The target is a WXG100 family type VII secretion target from Actinomadura.

Target sequence: MTGNGFEVSPDHVRSSASELRAVADRLSQAVQSFQGEVTGLGDCWGADDIGMIIGTAHAAVFEGAMECFTTNLDEITGHAETLGVVADNYVQMEDTNKLYVNKINELL

Starting binder sequence: MDAIEMIEKAGKRSRDALDTLMDLIDSFDDGNPEFERYREIIEELEEEFDDNTFRAIDLIRRHIEEAE

Modelled complex:
């Protein structure tokens, strides 16, 4: 019963948004490392006509895969941004007293 | 459609893309050691996606439960 008025804590919601952004950042770094490592392998397929056909097919599939990875990152990033907006809205609508006023005064 | 379902679908699309790359590499593999290294690179990204997609869903689910 001795809660500190935490129906929805704006600071807790904002911390969760920050953690979710960190997840998106880690995945972004992993995708960039992946792309760099694959590029570093060079042409595994050979430079003859058959190898060039295989390399072309690989490039198309790889580009499609990179687009899929970017979509996943955008979804996670978008939800992290949405959580940040929700936290701001809660501060404005739910708790106009001590915590909201103190946070605003610190930023001024 | 909610945030967890959207992230799950995007994660599945990313996993399917990695599976497609793996299948392509397997169809070309002639024993060149560079193909084995490419598989390792794909597996490392798979782990990163699985771990971080799960964590993203867990963070959102935890928030929903606390906001009940």
């Amino acid at each position: 019963m001795t809660g500190n008025g935490f129906e929805v804590s704006p600071d807790h919601v904002r911390s969760s948004a920050s953690e979710l952004r960190a997840v998106a950042d880690r995945l972004s770094q992993a995708v960039q490392s992946f792309q760099g490592e694959v590029t570093g392998l060079g042409d595994c397929w050979g430079a003859d006509d058959i190898g060039m056909i295989i390399g072309t097919a690989h490039a198309a599939v790889f580009e499609g895969a990179m687009e899929c990875f970017t979509t996943n990152l955008d979804e996670i990033t978008g939800h992290a941004e949405t959580l940040g907006v929700v936290a701001d809205n809660y501060v404005q609508m739910e708790d106009t007293n001590k915590l909201y006023v103190n946070k605003i005064n610190e930023l001024l | 459609m909610d945030a967890i379902e959207m992230i799950e679908k995007a994660g599945k699309r990313s996993r399917d893309a990695l599976d497609t790359l793996m299948d392509l590499i397997d169809s070309f593999d002639d024993g060149n050691p560079e193909f084995e290294r490419y598989r390792e690179i794909i597996e490392e990204l798979e782990e990163e996606f699985d771990d971080n997609t799960f964590r993203a869903i867990d963070l959102i689910r935890r928030h929903i439960e606390e906001a009940e």

All structures and effects described here come from computational prediction and assessment of the binding interface, not from measurement.

The first variant changes L to F at position 21, in the binder's first helix, and is predicted to bind worse than the starting design, which remains the reference. L21 rests against target V61, F62 and A65. The ring keeps these partners and reaches target F34, while binder I7 loses target H79. The extra bulk may shift the helix.

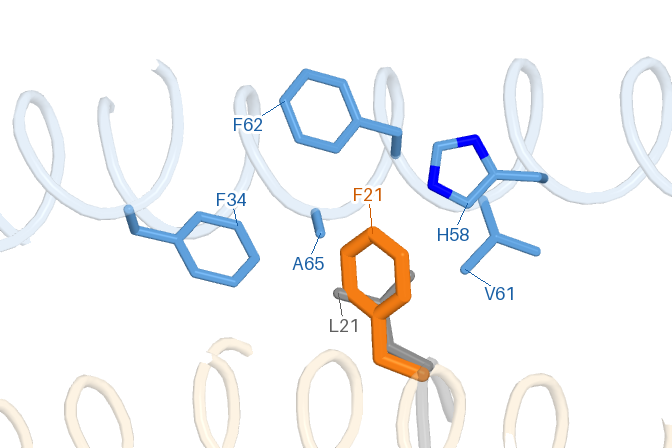
L to F at position 21 with target F34, V61, F62 and A65; in the close-ups, the old side chain is gray, the new one orange and target residues blue. In every panel, a dashed line is a polar contact in that particular model; some don't hold up in repeat predictions, and the text doesn't count them.

With L to I at position 45, in the second helix, predicted binding is essentially unchanged. Leucine lies against target A30, V31, F34 and F69, and isoleucine holds all but A30. This nonpolar patch seems to accept either shape, and the reference keeps leucine.

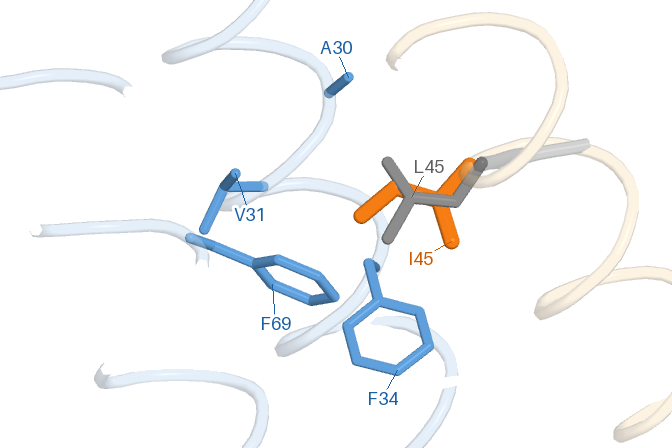
L to I at position 45 with target A30, V31, F34 and F69.

Combining A to V at position 17 with E to A at position 48 gives a poorer predicted binder. In the first helix, valine adds target F69 to alanine's contacts with A65 and C68. In the second, A48 gives up the salt bridge to target R26 and only grazes the surface. Crowding or the lost charge pair could be responsible.

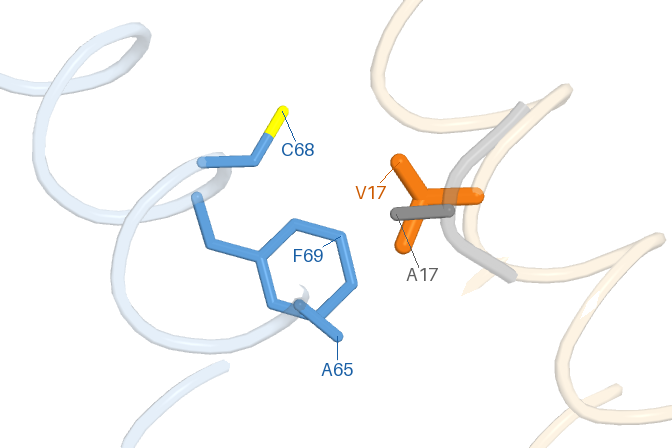
A to V at position 17 with target A65, C68 and F69.

Substituting N to H at position 52, in the second helix, is predicted to impair binding. Both side chains meet target V23, R26 and L27, so the contacts offer no explanation. The larger, rigid ring may simply fit less comfortably.

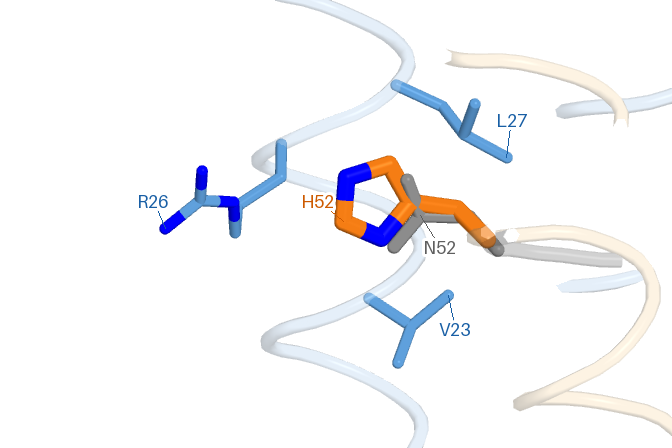
N to H at position 52 with target V23, R26 and L27.

A variant with F to I at position 49, also in the second helix, scores above the reference and replaces it. Phenylalanine spans target L27, V31, F69 and N72, whereas isoleucine touches only F69. Meanwhile, binder L18 gains target F34 and binder L21 loses target A65. A smaller hydrophobic residue may let the helices settle more favorably, even though it reaches less of the target itself.

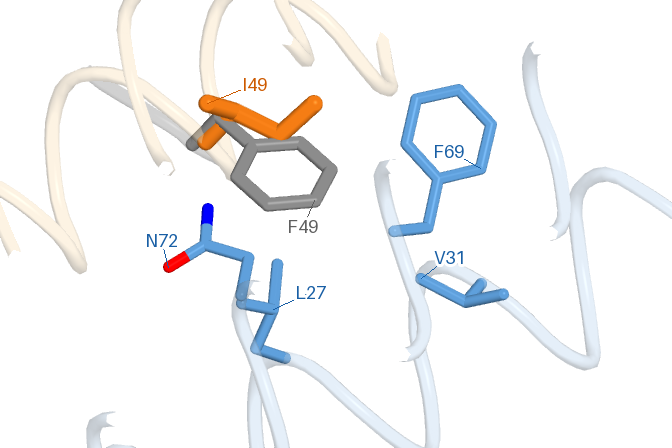
F to I at position 49 with target L27, V31, F69 and N72.

Changing A to L at position 67, at the end of the second helix, leaves predicted binding about the same. Alanine has no lasting partner, and leucine reaches target V8. Such a peripheral contact apparently adds little, and it is not carried forward.

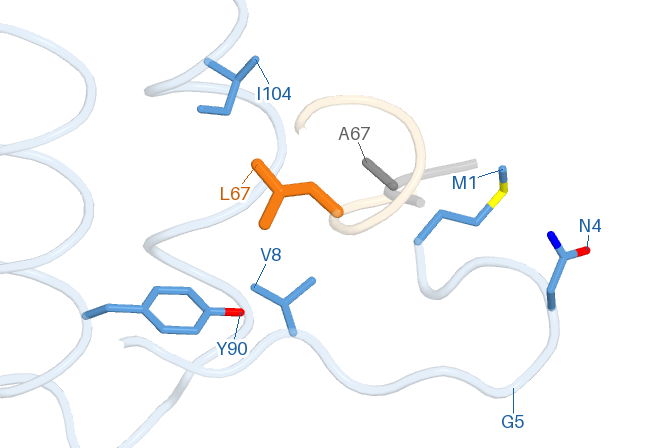
A to L at position 67 with target V8 and neighbors including Y90 and I104.

The substitution E to D at position 68 makes no appreciable difference to predicted binding. Neither acid at the binder's final position engages the target steadily, so shortening the side chain has little to disturb. The reference stands.

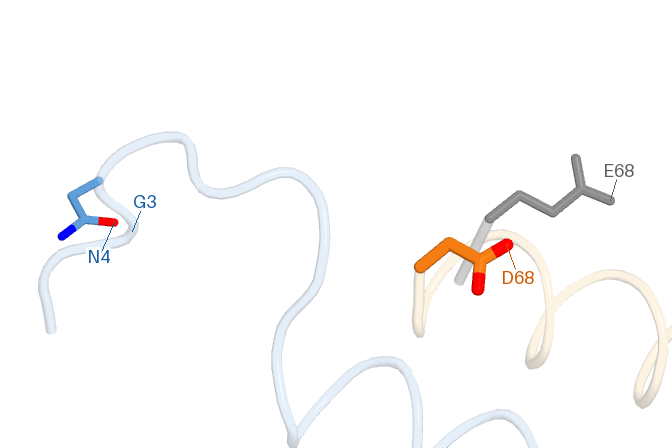
E to D at position 68 near target G3 and N4.

Together, A to M at position 17 and R to A at position 55 greatly reduce predicted binding. Methionine extends from target A65 and C68 to G64. In the second helix, A55 loses arginine's salt bridge to target E19 and most of its contact with V23. Both variants that enlarge A17 also remove a salt bridge, so the costs of bulk and lost charge cannot be separated.

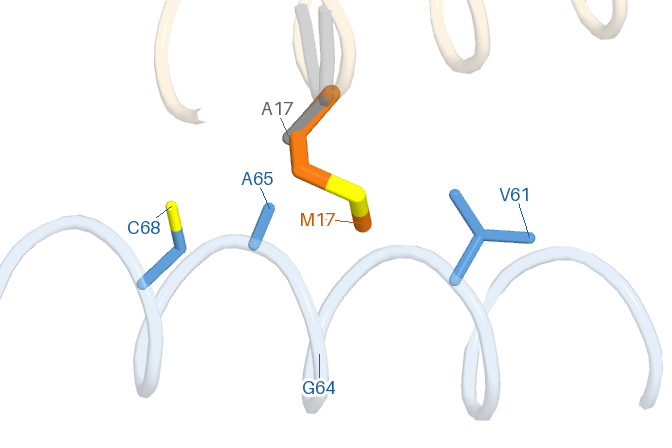
A to M at position 17 with target V61, G64, A65 and C68.

With F to Y at position 28, late in the first helix, the variant scores level with the reference. Tyrosine retains target W45 and I54, adds I50 and G51, and hydrogen-bonds to the G51 backbone. Binder L24, however, loses target V61. The new bond may merely repay the cost of taking a hydroxyl out of water, and phenylalanine stays.

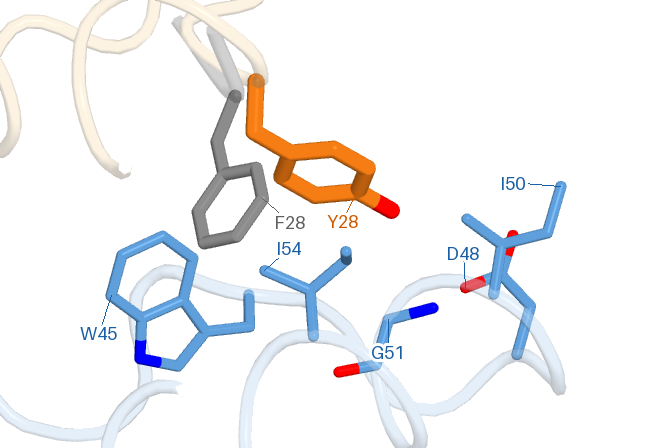
F to Y at position 28 with target W45, I50, G51 and I54.

Pairing S to P at position 14 with Y to G at position 38 is predicted to bind far worse, and the binder can no longer be placed reliably on the target. In the reference, S14 on the first helix touches target F69 and hydrogen-bonds to the C68 backbone. Y38 on the second lies against target V38, L41 and H58 and hydrogen-bonds to H58. Proline and glycine both tend to destabilize helices, and glycine also removes the whole ring, so either could contribute.

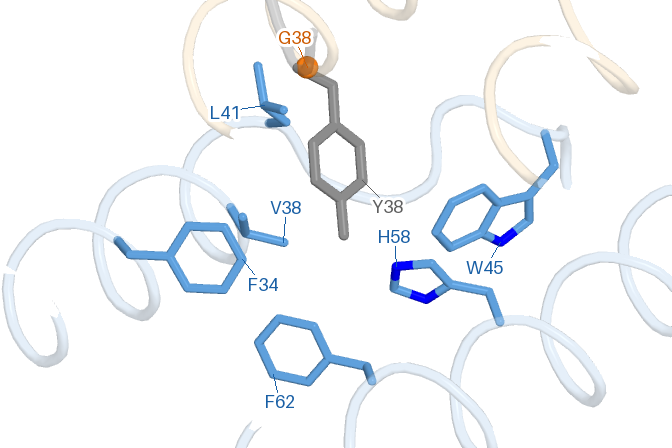
Y to G at position 38, laid onto the earlier design's pose, with target F34, V38, L41, W45, H58 and F62.

Predicted binding holds steady when E to I at position 34 accompanies E to D at position 68. Near the start of the second helix, isoleucine sits against target L41 and C44, which glutamate only brushes, while D68 grazes target E7. More nonpolar contact at this edge brings no evident benefit, and neither substitution is kept.

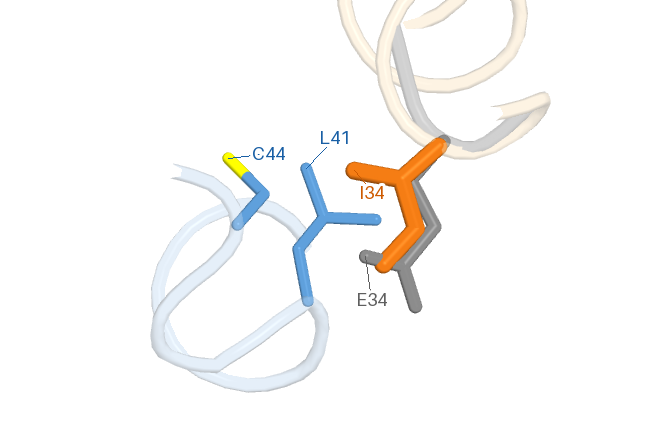
E to I at position 34 with target L41 and C44.

The variant carrying F to H at position 35 and E to D at position 66 is a comparable predicted binder. These sit at opposite ends of the second helix. H35 keeps phenylalanine's contact with target C44 and hydrogen-bonds to its backbone, but loses W45. D66 turns a glancing contact with target H12 into a hydrogen bond. Polar gains may offset lost aromatic packing, and the reference is retained.

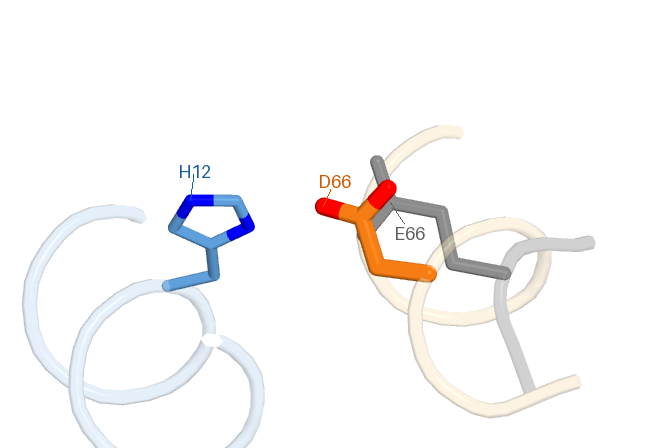
E to D at position 66 with target H12.

Introducing D to S at position 2 and M to R at position 6 improves predicted binding, and this variant becomes the reference. Position 2 has no steady target partner before or after. In the first helix, methionine scarcely reaches target E75, whereas arginine lies along it and forms a salt bridge. Binder N32 also gains a hydrogen bond to the backbone of target C44. The charge pair is a plausible cause, though neither substitution is tested alone.

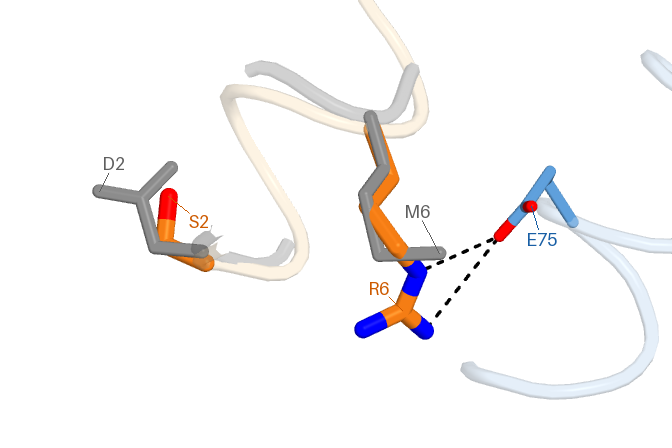
M to R at position 6 and D to S at position 2, with target E75.

A variant with S to N at position 14 and L to I at position 21 scores far below the reference. Here serine hydrogen-bonds to both target N72 and the C68 backbone, and asparagine keeps only the N72 bond. I21 trades target V61 for F62, and the salt bridge from binder R6 to target E75 disappears. The first helix may be sitting differently.

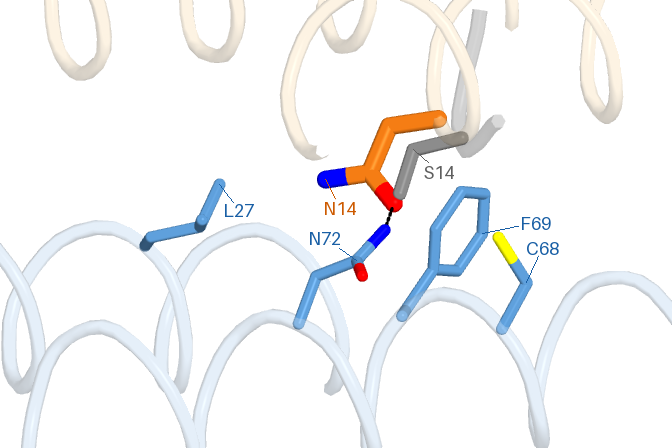
S to N at position 14 with target L27, C68, F69 and N72.

On its own, S to N at position 14 is also predicted to bind much worse, so this loss does not require the change at position 21. Asparagine again touches target F69 and bonds to N72 but misses the C68 backbone. The site probably suits a small hydroxyl that can reach that backbone without pushing the helices apart.

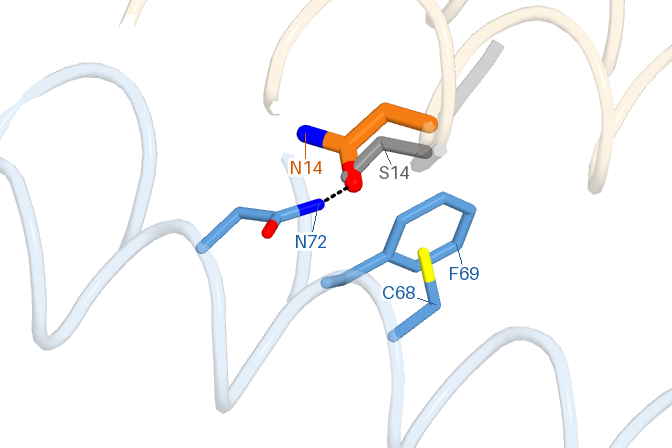
S to N at position 14 with target C68, F69 and N72.

Changing Y to F at position 38 is predicted to impair binding severely. The ring still meets target V38, L41, W45 and H58, and adds C44 as binder F35 loses it, but the hydrogen bond to H58 is gone. Since only a hydroxyl is removed, that bond likely matters greatly, perhaps by satisfying a polar group in nonpolar surroundings.

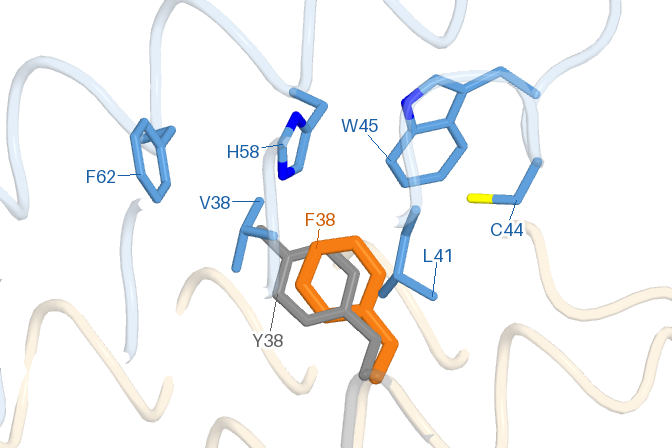
Y to F at position 38 with target V38, L41, C44, W45, H58 and F62.

With H to A at position 63, late in the second helix, the variant is a better predicted binder and becomes the reference. Histidine touches target V13 and L83, and alanine keeps only L83. Binder I7 switches from target I76 to H79. Alanine favors helices and may avoid confining a polar ring against nonpolar residues, though the contacts alone do not explain the gain.

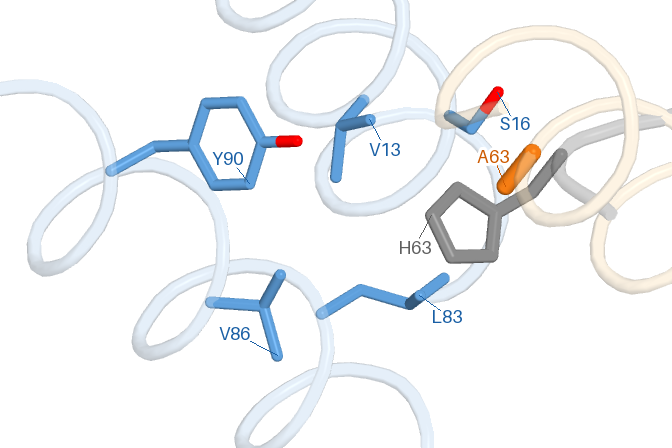
H to A at position 63 with target V13, S16, L83, V86 and Y90.

This is the best design overall, predicted to bind far better than the start, with a confidently modelled interface. It carries D to S at position 2, M to R at position 6, F to I at position 49 and H to A at position 63.

Final binder sequence: MSAIERIEKAGKRSRDALDTLMDLIDSFDDGNPEFERYREIIEELEEEIDDNTFRAIDLIRRAIEEAE

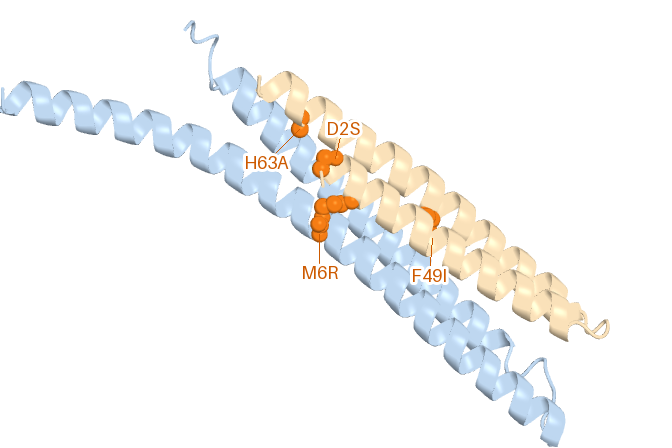
The final complex, with the target pale blue, the binder pale orange and the side chains that differ from the start as orange spheres.

Against this target, the predictions favor two helices presenting a hydrophobic face of well-fitted side chains. Binder L18, L45 and I49 gather around target F69, L21 and L24 cover target V61, and F28 and F35 meet target W45. The clearest polar preferences are serine at binder position 14, beside target C68 and N72, and tyrosine at position 38, bonded to target H58. Complementary charges line the face, with binder R6, R37, E48 and R55 pairing with target E75, E37, R26 and E19 respectively, although their individual contributions are not isolated.

The predictions argue against rings at binder positions 21 and 52, and prefer isoleucine to phenylalanine at 49 and alanine to histidine at 63. Alanine remains the cautious choice at 17, as does avoiding proline at 14 and glycine at 38. Added contacts at peripheral positions such as 28, 34 and 67 bring little predicted gain, so the favored approach is to preserve the hydrogen bonds from S14 and Y38 and avoid excess bulk along the hydrophobic face.